Side-chain substitutions in a nanobody against a DUF892 family protein

Target, a DUF892 family protein from Flavobacterium sp. (possibly one domain of it): MITTKNNQPNQNKTDNSFQKHIESKNCNAFLDELIDIYNSEKNLNVTLPEMIKNAHDTETEKALTTHLKFTQEHIKRLEDFFVSINQPVN

Starting nanobody: QVQLQESGGGLVQAGGSLRLSCAASGSISSINIMGWYRQAPGKLRELVAAISSSDHTKYADSVKGRFTISRDNAKNTVYLQMNSLKAEDTAVYYCNARRITKRRIDNYWGQGTQVTVSS

The two are predicted to dock like this:
Amino acid sequence: MITTKNNQPNQNKTDNSFQKHIESKNCNAFLDELIDIYNSEKNLNVTLPEMIKNAHDTETEKALTTHLKFTQEHIKRLEDFFVSINQPVN
Amino acid sequence: QVQLQESGGGLVQAGGSLRLSCAASGSISSINIMGWYRQAPGKLRELVAAISSSDHTKYADSVKGRFTISRDNAKNTVYLQMNSLKAEDTAVYYCNARRITKRRIDNYWGQGTQVTVSS
């Protein structure tokens, strides 16, 4: 006898909904922080090239170029993370 | 609002190739990531390939070397070239677009296109 389970996780029912709400709230706060960081890094990715172009000495240009490289690496890592998470149900 | 229009699925013999296309329209200026996910019967939906607005790509290990994601910014279209297809690639393939705004990720899905690889 197959009992079943197939269980589908129809988790729209009420079981576990309270626990999922608590976990979703903590995840949203963490995700909000990552989104803020991502948007700041994307803004720097746009502004740093102009600052590099306008740098008036080599040491400043080099420091800004290094910062741009780290900014781009951070963006890539955040995008890898966003690709990896389950999407909120729309 | 973003609408995704998929095309290119179908039936193909093992070893063959298909090219999927996904055209985005609507409020698309801030889409950060587009990609393809697939779901075979009885399995969870899984990433196949993604490409970001910075041209960073990511592939599932099972498709590396066989599939290539690319984009055409002028047409707001993302392509998945699928070569050397295998029976285990049979699935519904979904286009996905993500807009990352101030404090949320907006997530858009196409309706899916069936890819069937026969022996």
């Amino acid at each position: 006898m197959i009992t079943t389970k197939n269980n589908q996780p129809n988790q729209n029912k009420t079981d576990n909904s309270f626990q999922k709400h608590i976990e979703s709230k903590n995840c949203n706060a963490f995700l909000d922080e990552l989104i803020d960081i991502y948007n700041s890094e994307k803004n720097l990715n746009v502004t740093l090239p102009e600052m590099i172009k306008n740098a008036h000495d080599t040491e400043t240009e080099k420091a800004l170029t290094t910062h741009l490289k780290f900014t781009q690496e951070h963006i890539k890592r955040l995008e890898d993370f966003f690709v990896s998470i389950n999407q909120p149900v729309n | 609002q973003v609408q995704l229009q998929e095309s290119g699925g179908g039936l193909v013999q093992a070893g063959g190739s298909l090219r999927l296309s996904c055209a985005a329209s609507g409020s698309i200026s801030s889409i950060n990531i587009m990609g393809w996910y697939r779901q075979a019967p009885g399995k969870l939906r899984e990433l196949v390939a993604a490409i970001s607005s910075s041209d960073h790509t990511k592939y599932a290990d099972s498709v590396k070397g066989r599939f290539t994601i690319s984009r055409d910014n002028a047409k707001n279209t993302v392509y998945l070239q699928m070569n050397s297809l295998k029976a285990e690639d049979t699935a519904v393939y979904y286009c996905n677009a993500r807009r990352i705004t101030k404090r949320r990720i907006d997530n858009y899905w196409g309706q899916g296109t069936q890819v069937t690889v026969s022996s």

The site was largely helical. The nanobody's CDR3 lay along target Leu31, Ile35, Tyr38 and Phe82, with polar links to Asp36 and Asn39. CDR1, CDR2 and the framework gathered around target Glu79, Asp80 and Val83, and CDR2 also reached Lys42.

All structures and binding effects here were computed, not measured. Each step altered the incumbent, the best design so far, and was compared with it. Substitutions are always in the nanobody, and numbering is sequential along each chain.

Step 1. Ile33Tyr, Ser52Pro and Asn107Leu together were computed to be unfavorable. Ile33 had packed against target Glu79 and Val83, Ser52 had hydrogen-bonded to Glu79, and Asn107 had only grazed Gln87 and Asn90. Proline cannot donate that hydrogen bond, but with no reliable pose for the variant, the cause remained open.

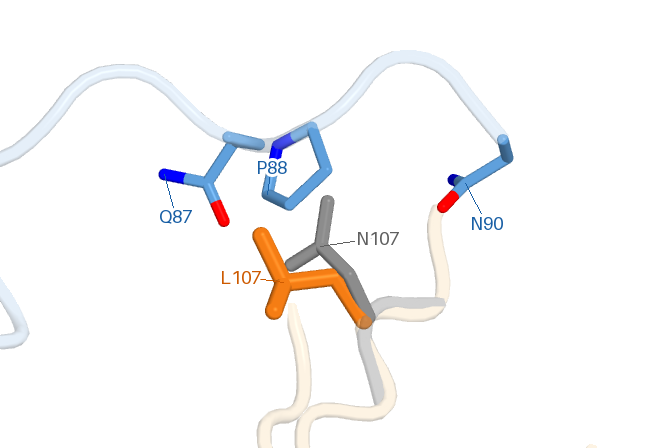
Asn107Leu overlaid on the earlier pose near Gln87, Pro88 and Asn90, with the old side chain gray, the new one orange and target residues blue. Each close-up shows one of several predicted models, with close polar atoms joined by dashes; only those that persist from model to model count as bonds in the text.

Step 2. Thr101Tyr left the modelled interaction about as strong as before. The backbone hydrogen bond from this CDR3 position to target Asn39 faded to a light touch, while the pose shifted and framework Arg45 met target Pro88. Loss and gain may have cancelled, and the incumbent stayed.

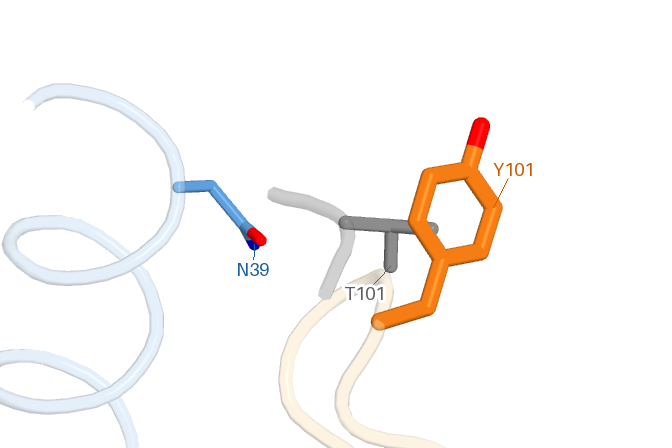
Thr101Tyr beside target Asn39.

Step 3. Ile33Asp with Arg98Ile was predicted to destabilize the complex severely. Arg98 had hydrogen-bonded to the backbone of target Phe82 and packed against Val83. No dependable pose emerged, but isoleucine lacks a side-chain donor, and aspartate at 33 would bring negative charge toward target Glu79.

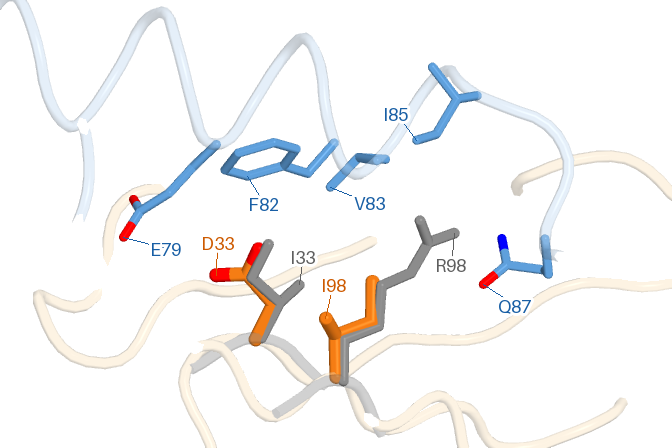
Ile33Asp and Arg98Ile overlaid on the earlier pose near target Glu79, Phe82 and Val83.

Step 4. Arg104Lys made no appreciable predicted difference and was not kept. Both positively charged side chains merely brushed target Ile35, suggesting a peripheral position.

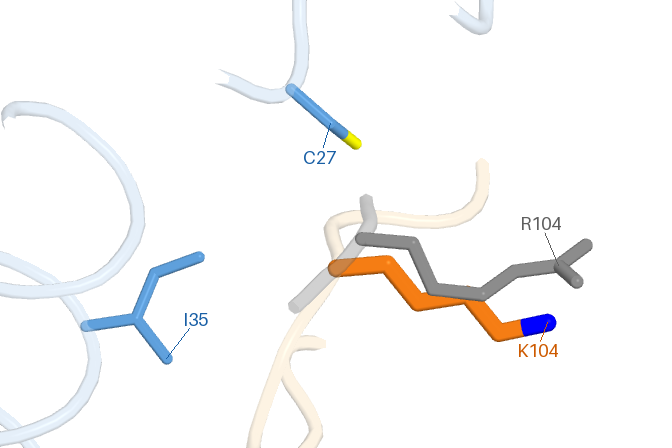
Arg104Lys near target Cys27 and Ile35, with the old nanobody overlaid on the new pose.

Step 5. With Ser53Glu and Ile100Ala, the nanobody was predicted to bind more weakly and could not be placed with confidence. Ser53 had hydrogen-bonded to target Lys42, and Ile100 had rested against Ile35, Tyr38 and Phe82. Alanine would cover little of that hydrophobic patch, a plausible cost, although the two effects were not separated.

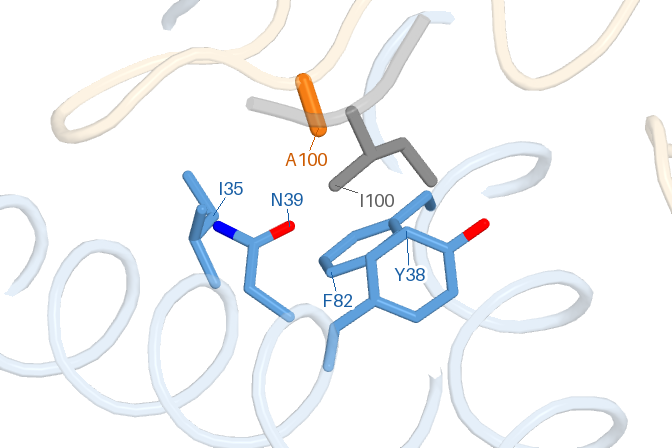
Ile100Ala beside target Ile35, Tyr38 and Phe82.

Step 6. For Ile33Gln alone, the predicted effect was negative. The variant's pose was uncertain, but a flexible, polar amide was probably a poor replacement for the branched hydrocarbon that had fitted against target Val83 and Glu79.

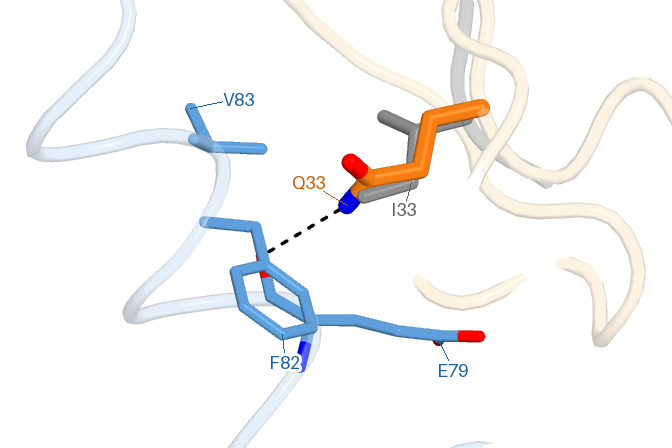
Ile33Gln near target Glu79, Phe82 and Val83.

Step 7. Ile33Phe, Ser52Glu and Arg103Pro made the modelled interaction much weaker, leaving no trustworthy pose. A bulky ring at 33 might crowd target Val83, glutamate at 52 would face the like-charged Glu79, and proline could not maintain Arg103's salt bridge with Asp36. Any of these could have contributed.

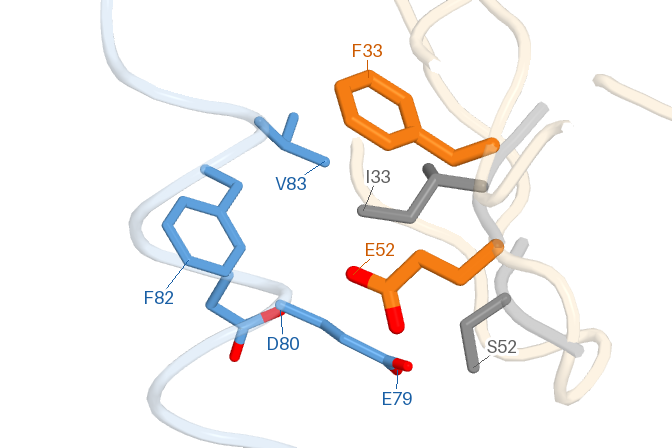
Ile33Phe and Ser52Glu near target Glu79, Asp80 and Val83.

Step 8. Lys58Pro, Asn96Asp and Arg104Lys were computed to be favorable and produced a new incumbent. In CDR2, Lys58 had packed against target Val83, whereas proline only skimmed Val83 and Asp80; nanobody Ala50 also lost its Val83 contact. Position 96 had no stable target contact in either form, and 104 still brushed Ile35. The contacts did not explain the gain.

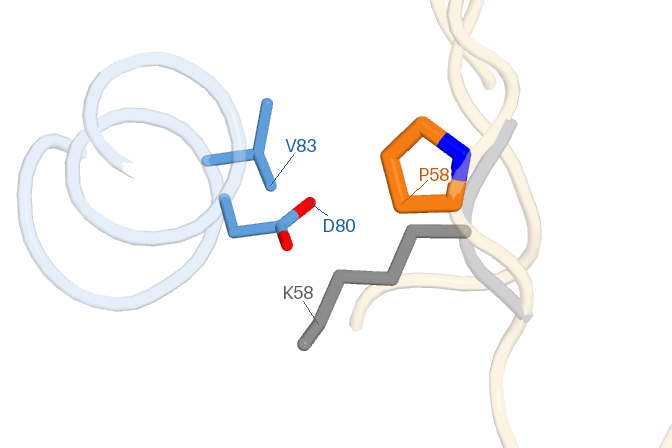
Lys58Pro near target Asp80 and Val83.

Step 9. Ser52Glu with Arg103Lys was predicted to bind far more weakly, in no well-defined pose. Arg103 had packed against target Asp32 and formed a salt bridge with Asp36. Since lysine retains that charge, the likelier liability was an acid replacing Ser52 beside target Glu79, though this was not tested alone.

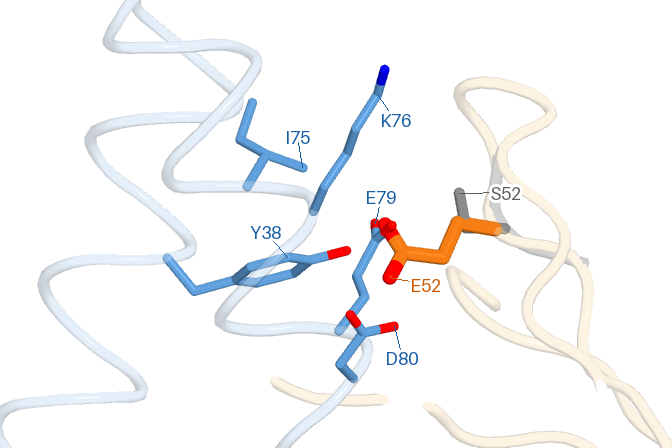
Ser52Glu overlaid on the earlier pose near target Lys76, Glu79 and Asp80.

Step 10. Asp96Asn and Thr101Gly were predicted to stabilize the complex, and both were carried forward. The restored Asn96 still had no lasting target contact. Thr101 had by now only grazed target Ile35 and Asn39, and glycine recovered the backbone hydrogen bond to Asn39. Its flexibility may have helped, but the credit belonged to the pair.

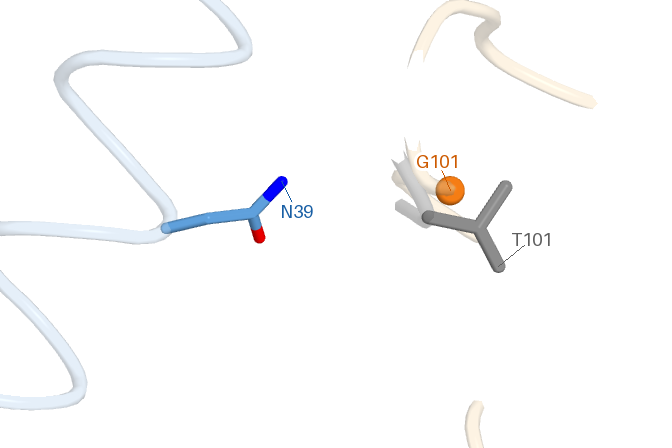
Thr101Gly beside target Asn39.

Step 11. The predicted effect of Pro58Asn with Gly101Asn was strongly negative. Asn58 hydrogen-bonded to target Asp80 and packed against Val83, and nanobody Ile105 gained contact with Leu31. Asn101, however, lost the backbone bond to target Asn39. Step 2 had tolerated that loss, so the contacts explained this result only partly.

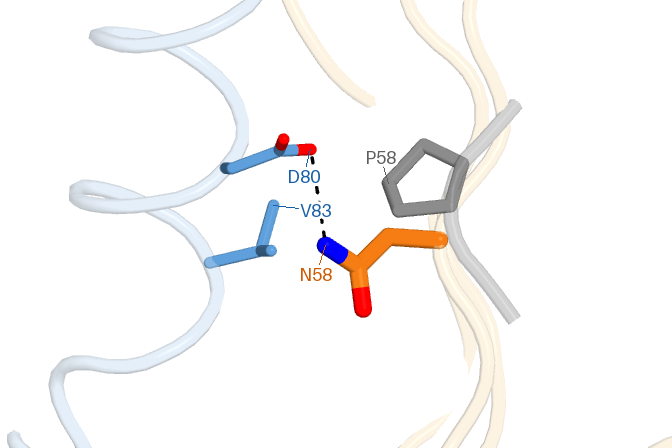
Pro58Asn near target Asp80 and Val83.

Step 12. Ile100Lys and Arg103Tyr were computed to be highly unfavorable, and no reliable pose was found. Arg103 had only lightly touched target Asp32, Ile35 and Asp36 in this incumbent, whereas Ile100 had packed against Ile35, Tyr38 and Phe82. Putting a charge on that hydrophobic patch seemed the more probable cause.

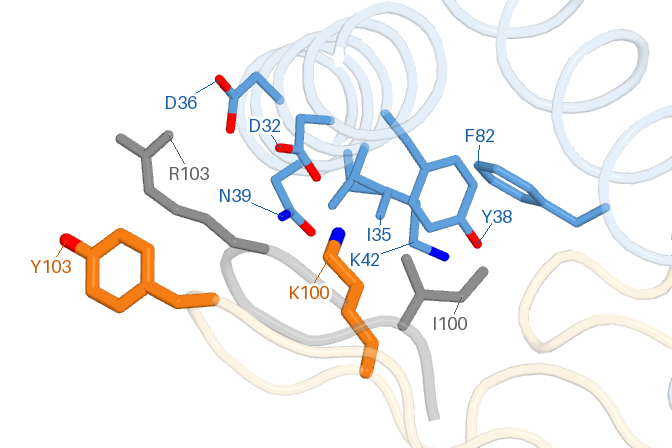
Ile100Lys and Arg103Tyr overlaid on the earlier pose near target Ile35, Asp36, Tyr38 and Phe82.

Step 13. With Ser52Arg alone, the modelled interaction became much weaker and the pose unresolved. Arginine's charge should complement target Glu79, but serine had both packed against that residue and hydrogen-bonded to it. The position probably needed a small donor and had no room for a long one.

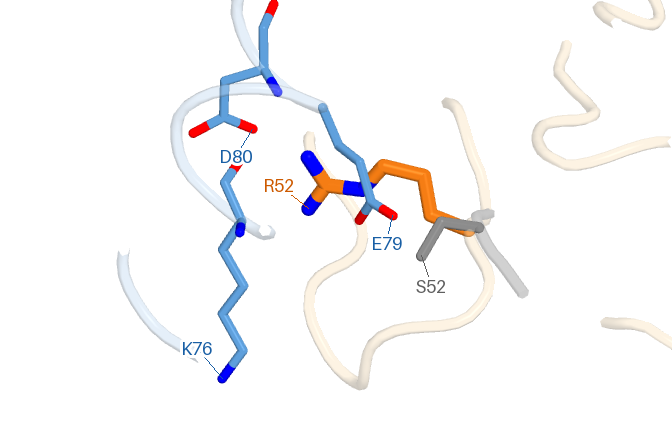
Ser52Arg overlaid on the earlier pose near target Lys76, Glu79 and Asp80.

Step 14. The Ser53Asp variant was predicted to bind more tightly and became the incumbent. A hydrogen bond to target Lys42 became a salt bridge, apparently outweighing the nearby negative charge of Glu79. Framework Tyr37 and Tyr94 also gained packing against target Asn86 and Val89, respectively. Glutamate here had been accompanied by Ile100Ala in step 5, so the two acids could not be compared directly.

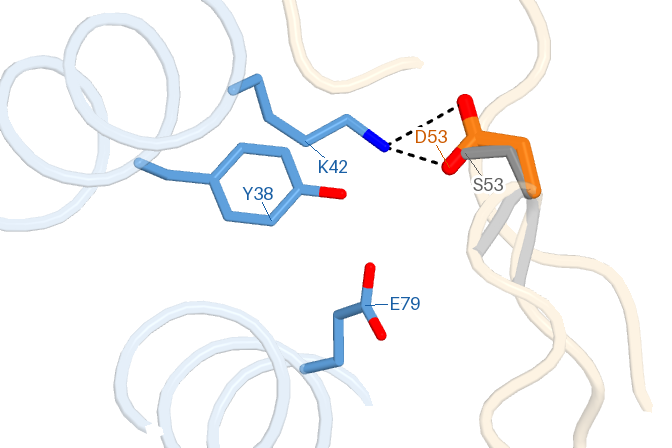
Ser53Asp near target Tyr38, Lys42 and Glu79.

Step 15. Arg98Gly with Arg103Trp was predicted to destabilize the complex. Glycine gave up Arg98's hydrogen bonds to the backbone of target Phe82 and Ile85. Tryptophan lost the salt bridge that Arg103 had regained with Asp36, and only grazed Asp32 and Ile35. Framework Arg45 also lost its hold on target Asn86, Gln87 and Val89. New hydrogen bonds from nanobody Tyr37, Asn96 and Asn107 to Asn86 evidently did not compensate.

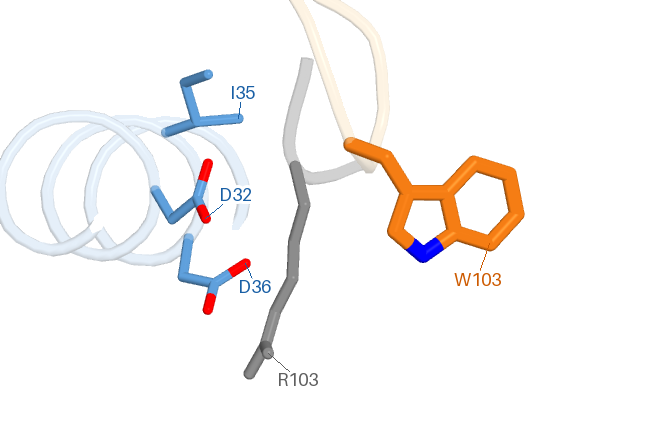
Arg103Trp near target Asp32, Ile35 and Asp36.

Step 16. Met34Leu and Arg98Lys strengthened the modelled interaction and were retained. Neither residue at 34 held a target contact. Lys98 packed against target Val83 instead of hydrogen-bonding to the backbone of Phe82 and Ile85, and Arg45 lost the same contacts as in step 15. Those bonds thus appeared dispensable, but the gain could not be assigned to either substitution.

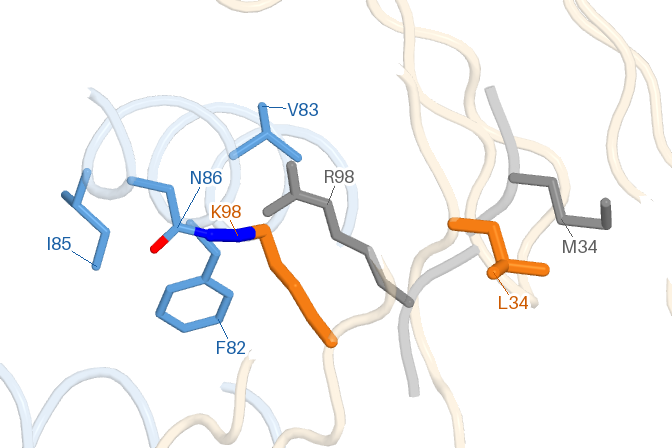
Arg98Lys and Met34Leu with target Phe82, Val83, Ile85 and Asn86.

Step 17. For Ile33Arg with Ile105Gln, predicted binding was far weaker. Arg33 kept contact with target Val83 but not Glu79, and Gln105 lay against Asn86 instead of the hydrophobic Ile35 and Phe82. The pose shifted, parting nanobody Tyr37 and Leu47 from Val83 and undoing Ser52's packing against Glu79. The two isoleucines had probably helped seat the whole interface.

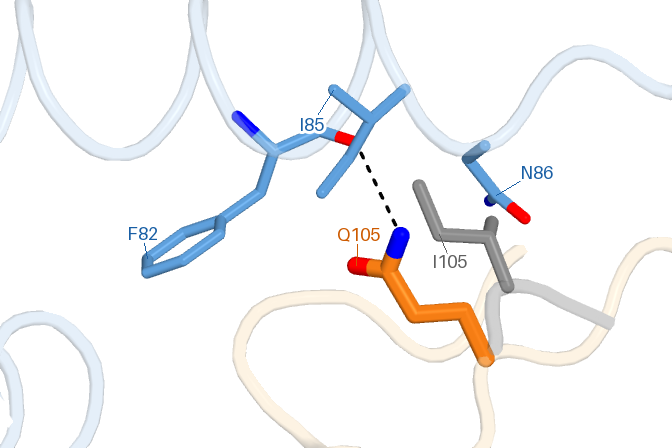
Ile105Gln near target Phe82, Ile85 and Asn86, with the old nanobody overlaid on the new pose.

Step 18. Pro58Lys and Ile105Lys had a negative predicted effect. Lys58 packed against target Asp80, while nanobody His56 lost its packing there. Lys105 kept Phe82 but exchanged Ile35 for Ile85. Nanobody Ala50, Lys98 and Ile100 gained packing against Val83, Phe82 and Ile35, respectively, yet a charged residue at 105 may have suited this nonpolar surface poorly.

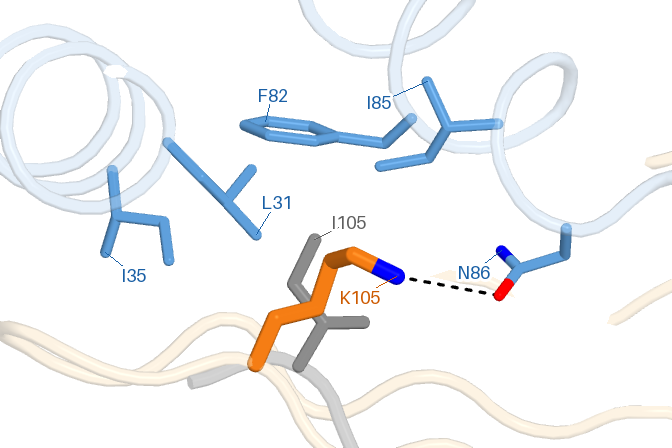
Ile105Lys near target Ile35, Phe82 and Ile85.

The best design was the incumbent from step 16, carrying Met34Leu, Ser53Asp, Lys58Pro, Arg98Lys, Thr101Gly and Arg104Lys. It had a confidently modelled interface and was predicted to bind far more tightly than the starting nanobody.

Final nanobody: QVQLQESGGGLVQAGGSLRLSCAASGSISSINILGWYRQAPGKLRELVAAISDSDHTPYADSVKGRFTISRDNAKNTVYLQMNSLKAEDTAVYYCNAKRIGKRKIDNYWGQGTQVTVSS

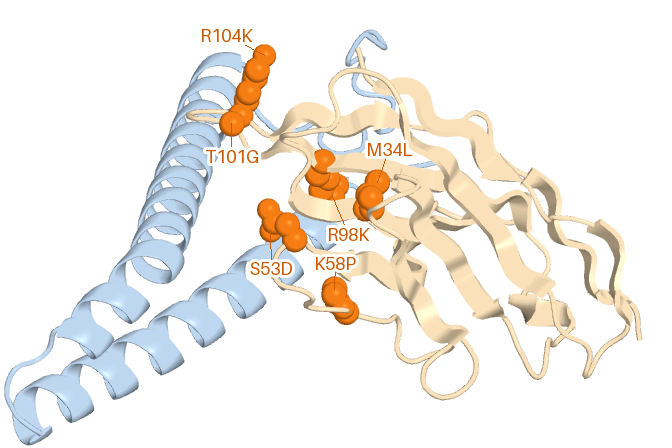
The final complex, with the target pale blue, the nanobody pale orange and side chains that differ from the start as orange spheres.

Overall, the predictions favored a hydrophobic center with specific polar contacts around it. Nanobody Ile100 and Ile105 covered target Ile35, Tyr38 and Phe82, while Ile33, Leu47 and Lys98 packed around Val83, whose backbone hydrogen-bonded to Tyr37. In CDR2, the favored arrangement was a small donor at 52 for target Glu79, aspartate at 53 and Ser54 for Lys42, and His56 against Lys76 and Asp80. Pro58, Lys98 and Gly101, the last bonded through its backbone to target Asn39, were favored only as parts of combinations. The predictions argued against bulky or charged residues at 52 and polar or charged replacements for the isoleucines at 33, 100 and 105, although only Ile33Gln and Ser52Arg tested these positions singly.